# Reading a minibinder interface on PxpB

A phenylalanine in a loop of the target, the 5-oxoprolinase subunit PxpB from Pseudomonadota, is the landmark of this site. Side chains from several helices of a 63-residue minibinder gather around its ring.

Target sequence: MLKPVEPLDSVQAWTLSPAGDSCLVLNFGAVLSAERNRLVARCARQLDAAARQGLLPGITDIVPAMVSLGIHYRPEQIACQGDESPYEALAAHLEAVLRQADDTQASEPRLIEIPVCYGGEHGPDLDEVARGLGLTPQALIDLHSGQWLDVLMVGFAPGHPYIGVLDERLDPQRRKSPRTQVAAGSIGLANRQSVIYPLELPGGWNLIGRTPLRMFDAYRAEPCLLHSSDKVRFVPIEPRQFASLSEQEHTR

Starting binder: MLQDILNNYDEEEIHEFFKTFAKVNGVNYKRSRFQIEQFYKGQGKTSDEEFQKILDIFDEYFL

Structure prediction before any mutation:
């Protein structure tokens, strides 16, 4: 018989609070850091695994944010005892599930390379941003590419990743005047983060390149290419490679 | 993208943005709303009144 083991760091790393009658929030702190974001991702994976095992009846969604985790539920589907509310019952249950979680670290994060054509028509802000940072465009590309980064969150739009934290030199402010149309696949840079636009949207991120990969496709088995626990690496490609890969994406 | 809405768009532009966003297949309004709220709390710069106006417009298109 195994002895009960309390999960030390995950229980102490977050607090619980209600958000209305159908959402419970795990709060990991007020300020974004790589460490806090990774704790969000770890807890999300533990709860996803528990849900796959049927251990979380009544939960409808597990939604990561940068430093918090939203657990959405149907109150009428939460088993309650005595006078406890559905929130109280679920909170106790989640604490027990997370306390019993031993080793979600056994699964390594997915490693996904994102091809990027930097500059030119695909990255119209590259030269200006590099100049403002005291860098050559190639130096900016070298700092932005080649290293593994965390997917910090996917959202608010479907498939829209926030990727970071980047080198401290890659800290330009957002554009004062946002564009009315930003092409799907555009790579944005601001405040030590990058985004990848999943579809044509307005936006004020500095556009430094573009990927031919589709971040979101409602008809794929996995609609979002990236998830909050993934690691990504940007890989420079030439315009001819961009055209070739784009053609492959469009023949499906 | 949310930062652009909060800092740069007038009310008409916010309406057009959410109208366009509502037509995208695969949008889950509860997920998006939770993430909007968490983003606002993390910024701390937009007045509560301005942010509530943005949430009210979001809700017109999704709730």
């Amino acid at each position: 018989m195994l002895k009960p083991v309390e999960p030390l760091d995950s229980v102490q790393a977050w607090t619980l609070s209600p958000a209305g009658d159908s959402c419970l929030v795990l709060n990991f702190g007020a300020v974004l850091s790589a460490e806090r974001n990774r704790l969000v991702a770890r807890c999300a994976r533990q709860l996803d695994a528990a849900a796959r095992q049927g251990l979380l009846p009544g939960i409808t969604d597990i939604v990561p944010a940068m430093v918090s985790l939203g657990i959405h539920y149907r109150p009428e589907q939460i088993a309650c005892q005595g006078d406890e509310s559905p929130y109280e019952a679920l909170a106790a249950h989640l604490e027990a599930v997370l306390r019993q979680a031993d080793d979600t670290q056994a699964s390594e994060p997915r490693l996904i390379e994102i091809p990027v054509c930097y500059g030119g028509e695909h990255g119209p802000d590259l030269d200006e941003v590099a100049r403002g940072l005291g860098l050559t465009p190639q130096a900016l590309i070298d700092l932005h590419s080649g290293q593994w980064l965390d997917v910090l969150m996917v959202g608010f739009a479907p498939g829209h990743p926030y990727i970071g934290v980047l080198d401290e030199r890659l800290d330009p402010q957002r554009r004062k005047s946002p564009r009315t149309q930003v092409a799907a696949g555009s790579i944005g840079l601001a405040n030590r983060q990058s985004v990848i636009y999943p579809l044509e949207l307005p936006g004020g991120w500095n556009l430094i390149g573009r990927t031919p990969l589709r971040m979101f496709d409602a008809y794929r088995a996995e609609p979002c290419l990236l998830h909050s626990s993934d690691k990504v690496r940007f890989v420079p490609i030439e315009p001819r490679q961009f055209a070739s890969l784009s053609e492959q994406e469009h023949t499906r | 993208m949310l930062q652009d809405i909060l800092n740069n768009y007038d009310e008409e532009e916010i309406h057009e943005f959410f109208k366009t966003f509502a037509k995208v297949n695969g949008v889950n309004y509860k997920r998006s709303r939770f993430q909007i709220e968490q983003f606002y709390k993390g910024q701390g710069k937009t007045s509560d009144e301005e942010f509530q106006k943005i949430l009210d417009i979001f809700d017109e298109y999704f709730l």

That landmark is target F156. Binder helix 1 also reaches target R174, helix 2 runs past target P158 and L199, and helix 3 lies against the target's strands. All structures and outcomes here come from computational predictions, not measurements. Each mutant is built from and compared with the reference, the best design so far.

## The amino terminus and helix 1

Here's my read on M1W+D4T+K30N: probably a loss in predicted affinity. In the reference, binder M1 rests on target F156, H160 and L201, binder D4 forms a salt bridge with target R174, and binder K30 only grazes target H72. The mutant cannot be placed reliably. Losing the charge pair or crowding the terminus could each be responsible.

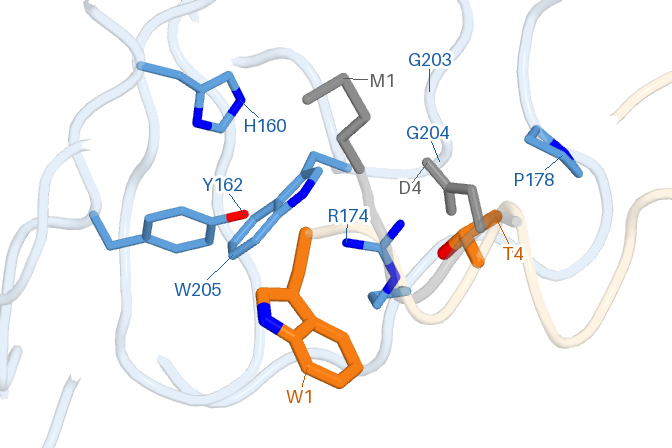
M1W+D4T laid onto the reference pose near target H160, R174 and G204, with old side chains gray, new ones orange and target residues blue. In every panel, a dashed line is a polar contact in that particular model; the text counts only contacts that most of the models share.

Note on M1L: predicted binding stays about level. Leucine meets the same target residues as methionine, F156, H160 and L201, so either medium-sized nonpolar side chain seems to serve. The starting design remains the reference.

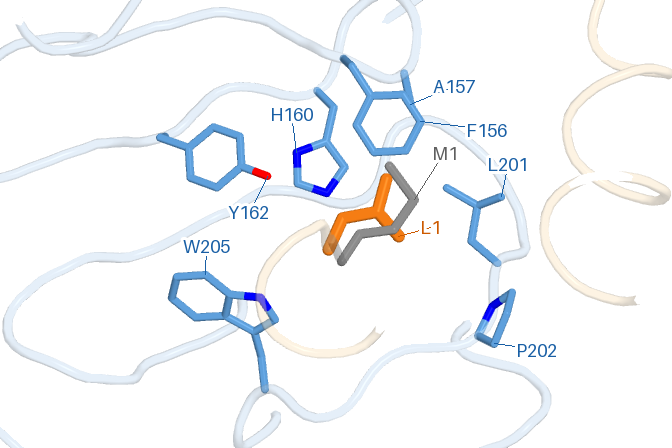
M1L beside target F156, H160 and L201.

## Helix 3 and the loop leading into it

Taken on its own, R31Q appears to strongly disfavor modelled binding. Binder R31, in helix 3, lies against target V63 and pairs with the carboxylate of target D61. Glutamine is shorter and neutral, and leaves no dependable pose, suggesting that arginine's charge and reach help anchor this helix.

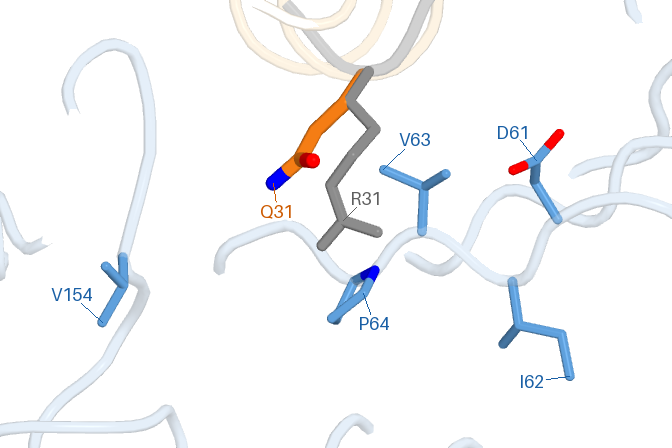
R31Q beside target D61 and V63.

My read on N25G: probably a gain in predicted affinity. This binder loop position only brushes target P158 and F216 before and after, so its own contacts explain little. Glycine may let the loop turn more easily: binder F21 gains target L199 while leaving F156, binder V24 gains target F216, and binder Y9 hydrogen-bonds to the backbone of target P202. N25G enters the reference.

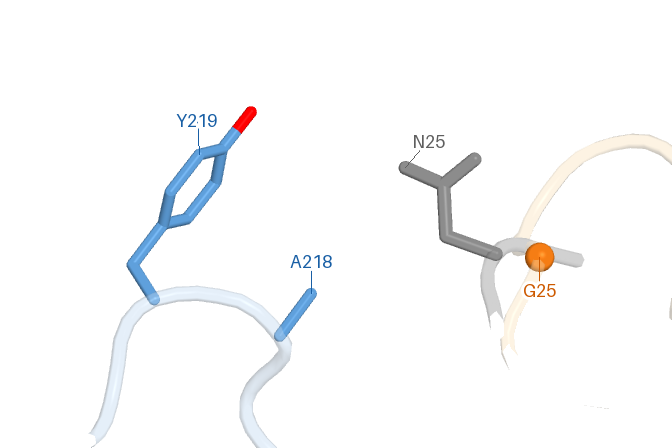
N25G near target A218 and Y219.

Note on F34V: predicted binding drops steeply. The ring of binder F34 covers a largely nonpolar patch on the target's strands, made of V25, V63, L69 and G70. With valine the binder has no trustworthy placement, plausibly because this short, branched side chain cannot span the patch.

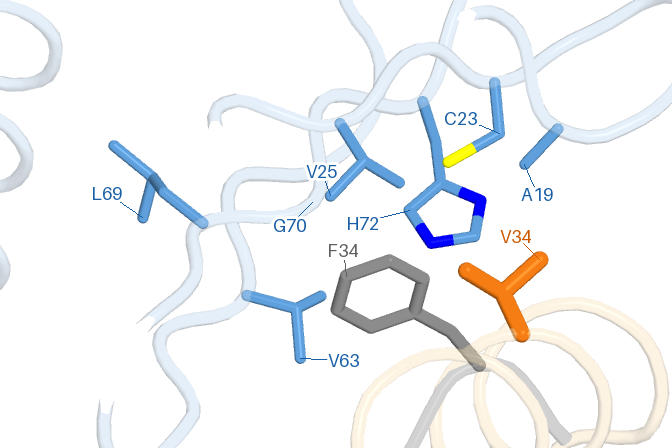
F34V facing target V25, V63, L69 and G70.

Taken on its own, S32A appears neutral for computed binding. Alanine gives up serine's hydrogen bond to the backbone of target F156 but still touches that residue. The bond seems dispensable, although new contacts elsewhere, such as binder L2 with target Y162, may compensate. The reference keeps serine.

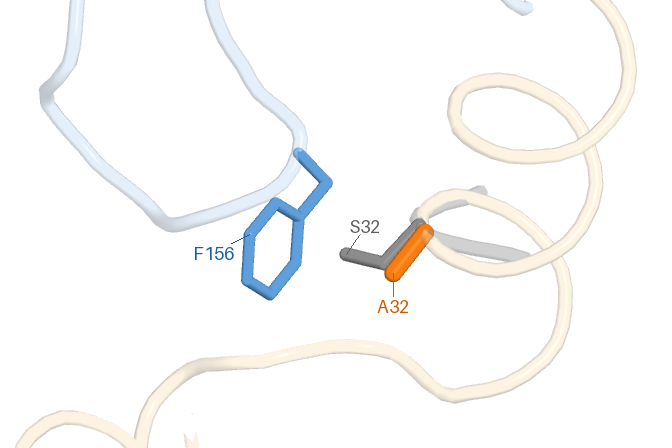
S32A next to target F156.

Here's my read on R31M+Q35I+Q38L: probably a large loss in predicted affinity. Three polar residues of helix 3 become hydrophobic, and no reliable pose remains. The new side chains cannot reproduce the salt bridge from binder R31 to target D61, the hydrogen bonds from binder Q35 to the target backbone at P64 and V154, or the one from binder Q38 to target S68. Since replacing R31 alone is already costly, the glutamines' share is unknown.

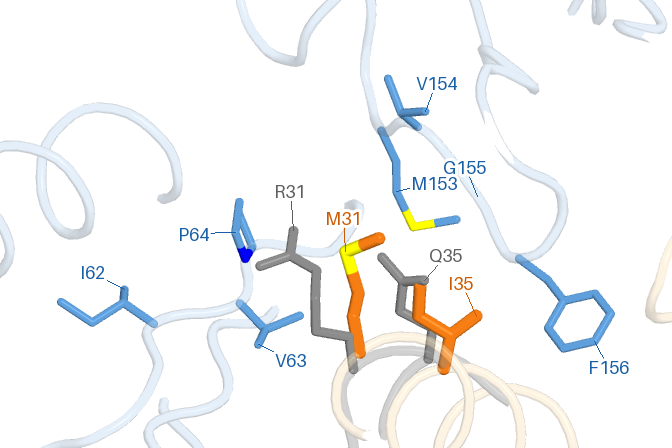
R31M+Q35I near target V63, P64 and V154.

## Helices 2 and 3 around the target's F156 loop

Note on F17A: predicted binding goes up. Binder F17, in helix 2, lies on target F156, L201 and P202, whereas alanine makes no consistent contact in this mutant. Binder M1 trades target A157 for L201, but the contacts do not really explain the gain. A residue can evidently touch the target without being the best choice there. F17A joins N25G in the reference.

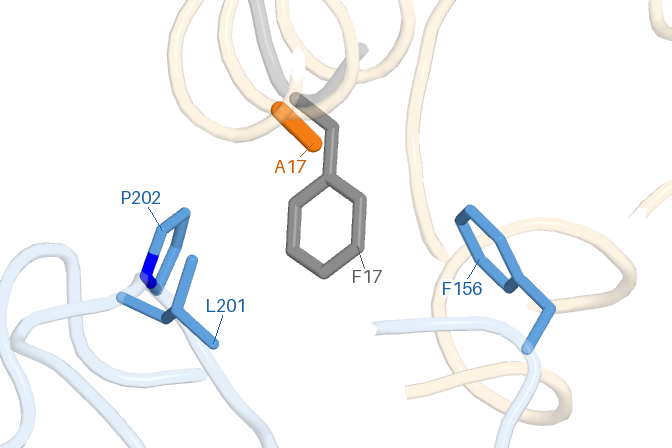
F17A beside target F156, L201 and P202.

Taken on its own, V27M appears to disfavor predicted binding. Valine in this binder loop touches target P158, and methionine keeps that contact while reaching target F156. However, the backbone of binder L2 loses its hydrogen bond to target Y162. Perhaps the longer side chain disturbs how the binder sits. Valine stays.

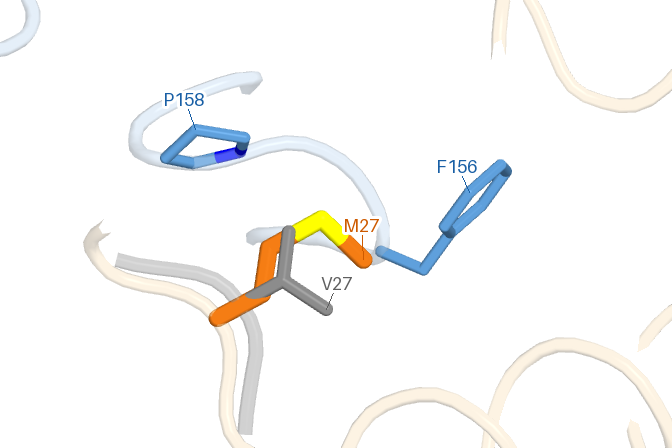
V27M beside target F156 and P158.

My read on S32N+Q35N+Q38I: probably a large loss in modelled affinity. The binder's placement becomes uncertain. Asparagine at position 35 may be too short to reach the target backbone at P64 and V154, isoleucine at 38 has no side-chain group to hydrogen-bond with target S68, and asparagine at 32 adds bulk beside target F156. These effects cannot be separated.

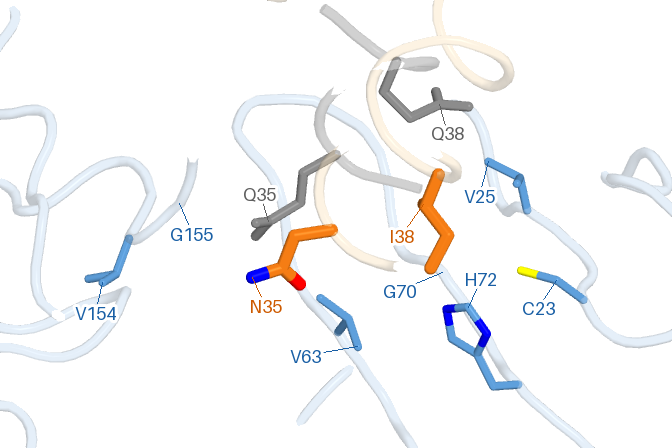
Q35N+Q38I with target V63, V154 and G155.

Note on F34W: computed binding falls sharply. Phenylalanine fits against target C23, V25, V63, L69 and G70, while tryptophan yields no convincing pose. With both a smaller and a larger hydrophobic residue faring badly, this patch seems to select for size and shape.

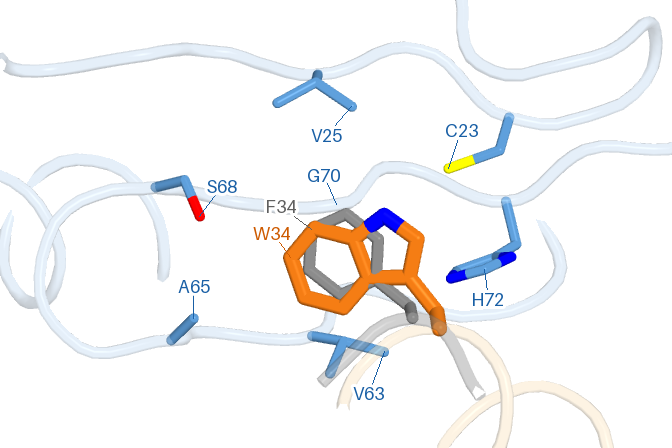
F34W facing target C23, V25, V63 and G70.

Taken on its own, F39M appears to favor predicted binding. Binder F39, in helix 3, has no lasting contact with the target, but methionine settles against target M153 and Y162. A flexible chain can plausibly reach a nonpolar surface that a rigid ring misses. Although a few contacts elsewhere lapse, F39M is carried into the reference.

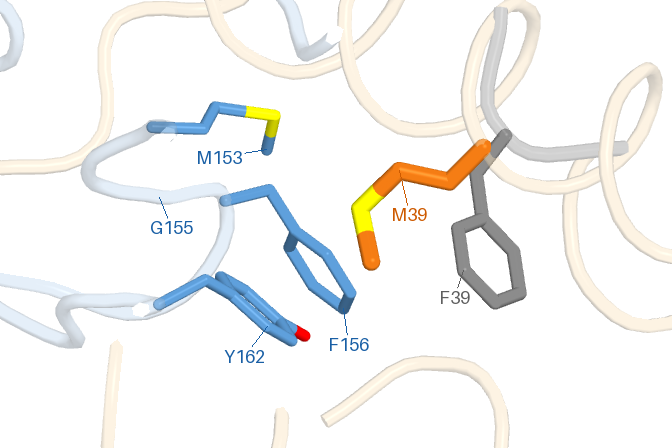
F39M near target M153 and Y162.

## Helix 4 and the wider binding face

Here's my read on Q35M+M39E+F58L: probably a large loss in predicted affinity. Binder M35 still touches target M153 but lacks glutamine's hydrogen bonds to the target backbone. Binder E39 gives up target M153 and Y162, as one might expect of a charge offered to a nonpolar surface. In helix 4, binder L58 still meets target F156. The contacts cast suspicion on positions 35 and 39, but neither is isolated.

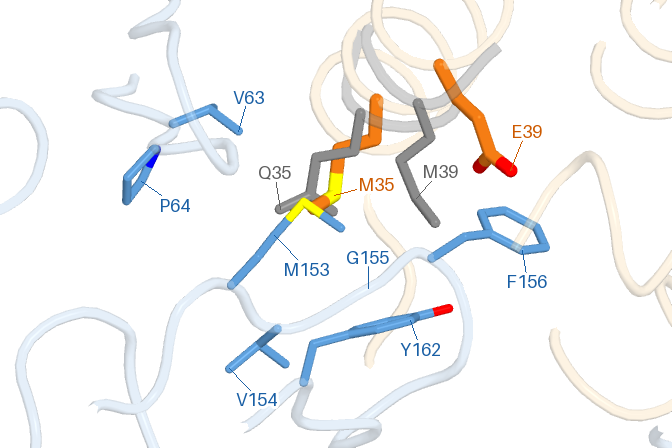
Q35M+M39E near target P64, M153, V154 and Y162.

Note on F21I+G42L+D48E: modelled binding goes up. Binder I21 keeps target F156, A157 and L201 while releasing P158 and L199. Binder L42 gives helix 3 a hydrophobic contact with target V31 and M66 that glycine lacks, and position 48 has no regular target partner either way. Binder Q3 also gains hydrogen bonds to target R174 and Q193. The leucine is an appealing explanation, but credit belongs to the set, and all three substitutions enter the reference.

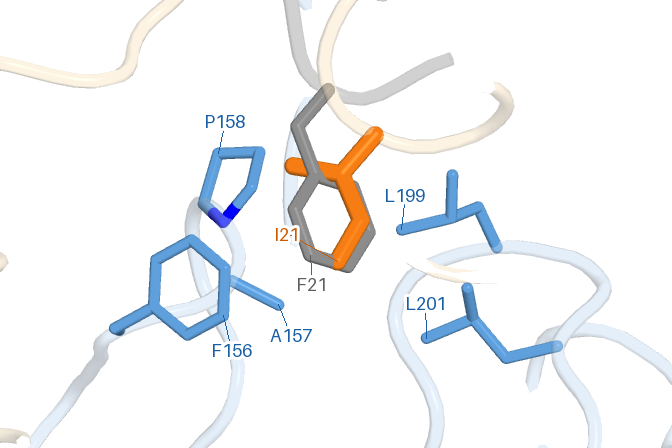
F21I beside target F156, A157 and L201.

Taken as a group, Q3L+K30F+S32E appears to disfavor predicted binding. Binder L3 retains target W205 but loses target Y162 and glutamine's hydrogen bonds to R174 and Q193. Binder F30, like lysine, only skims target H72, while binder E32 puts a charge against target F156. Either the lost polar network or that charge could account for the decline.

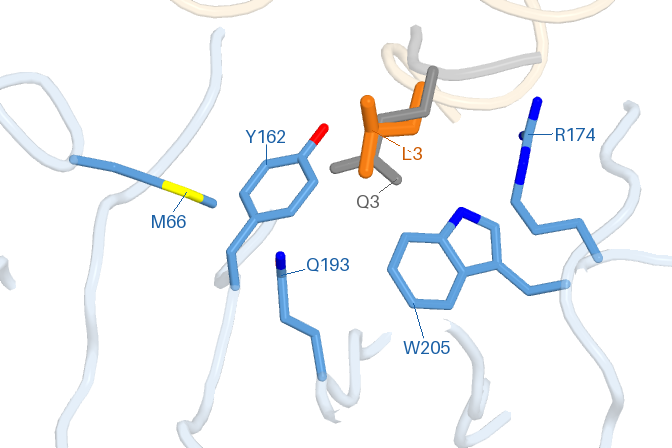
Q3L among target Y162, R174, Q193 and W205.

My read on F58D: probably a large loss in computed affinity. Binder F58 presses on target F156, whereas aspartate holds no stable contact. The binder shifts, and its M1 and L2 also leave target F156. This suggests that position 58 helps hold together the hydrophobic enclosure around the target's ring, a role poorly suited to a short, charged side chain.

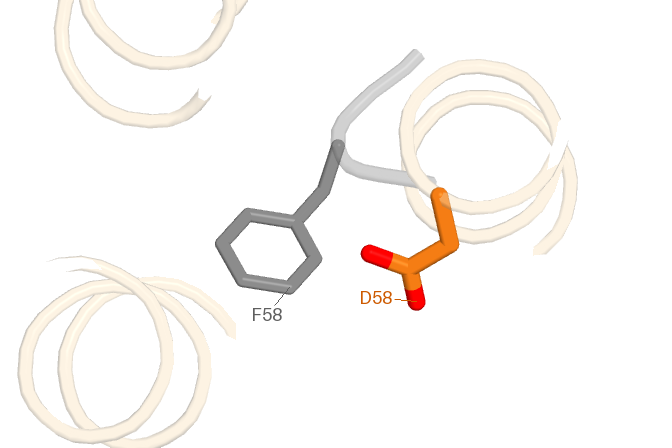
F58D with the reference binder laid onto the mutant's pose, where no target residue is near enough to draw.

Note on Q3N+V24I+F34H: predicted binding goes down. The shorter binder N3 touches target R174 and W205 without glutamine's hydrogen bonds, while binder I24 adds target P158 to L199 and F216. Binder H34 hydrogen-bonds to the target backbone at V63 and G70 but loses target V25 and L69. A defined pose survives, perhaps because histidine is fairly close to phenylalanine in shape. The loss cannot be assigned to one substitution.

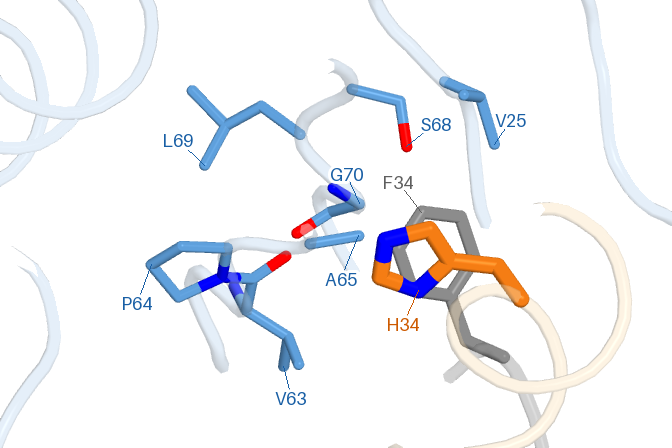
F34H facing target V25, V63, L69 and G70.

## The interface as a whole

The best design of the series carries F17A+F21I+N25G+F39M+G42L+D48E. It has a confidently modelled interface and is predicted to bind far better than the start.

Final binder: MLQDILNNYDEEEIHEAFKTIAKVGGVNYKRSRFQIEQMYKLQGKTSEEEFQKILDIFDEYFL

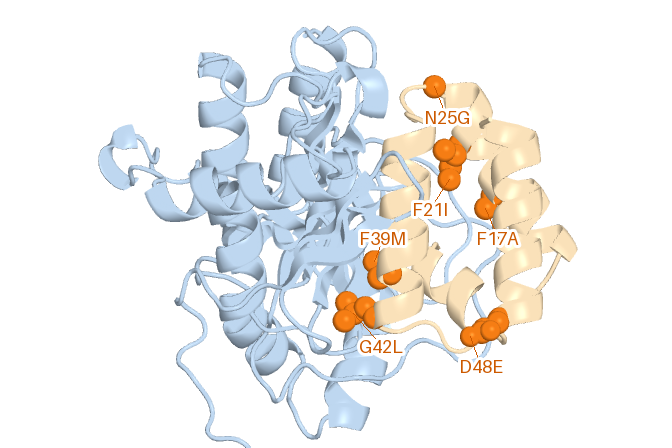
The final complex, with the target pale blue, the binder pale orange and side chains that differ from the start as orange spheres.

The predictions favor a largely nonpolar enclosure for target F156, including binder M1, L2, F18, I21, V27, I36, F58 and F62. More bulk is not automatically useful: alanine outranks phenylalanine at binder position 17, glycine outranks asparagine at 25, and valine outranks methionine at 27. Leucine at 1 and alanine at 32 are tolerated.

Along binder helix 3, they favor arginine at 31 opposite target D61, phenylalanine at 34 on the strand patch, and methionine at 39 against target M153 and Y162. With support only from combined substitutions, they also favor leucine at 42, aspartate at 4 opposite target R174, and hydrogen-bonding glutamines at 3, 35 and 38. The clearest things to avoid, on these predictions, are removing the charge of binder R31, making F34 much smaller or larger, and putting an acidic residue in place of F58.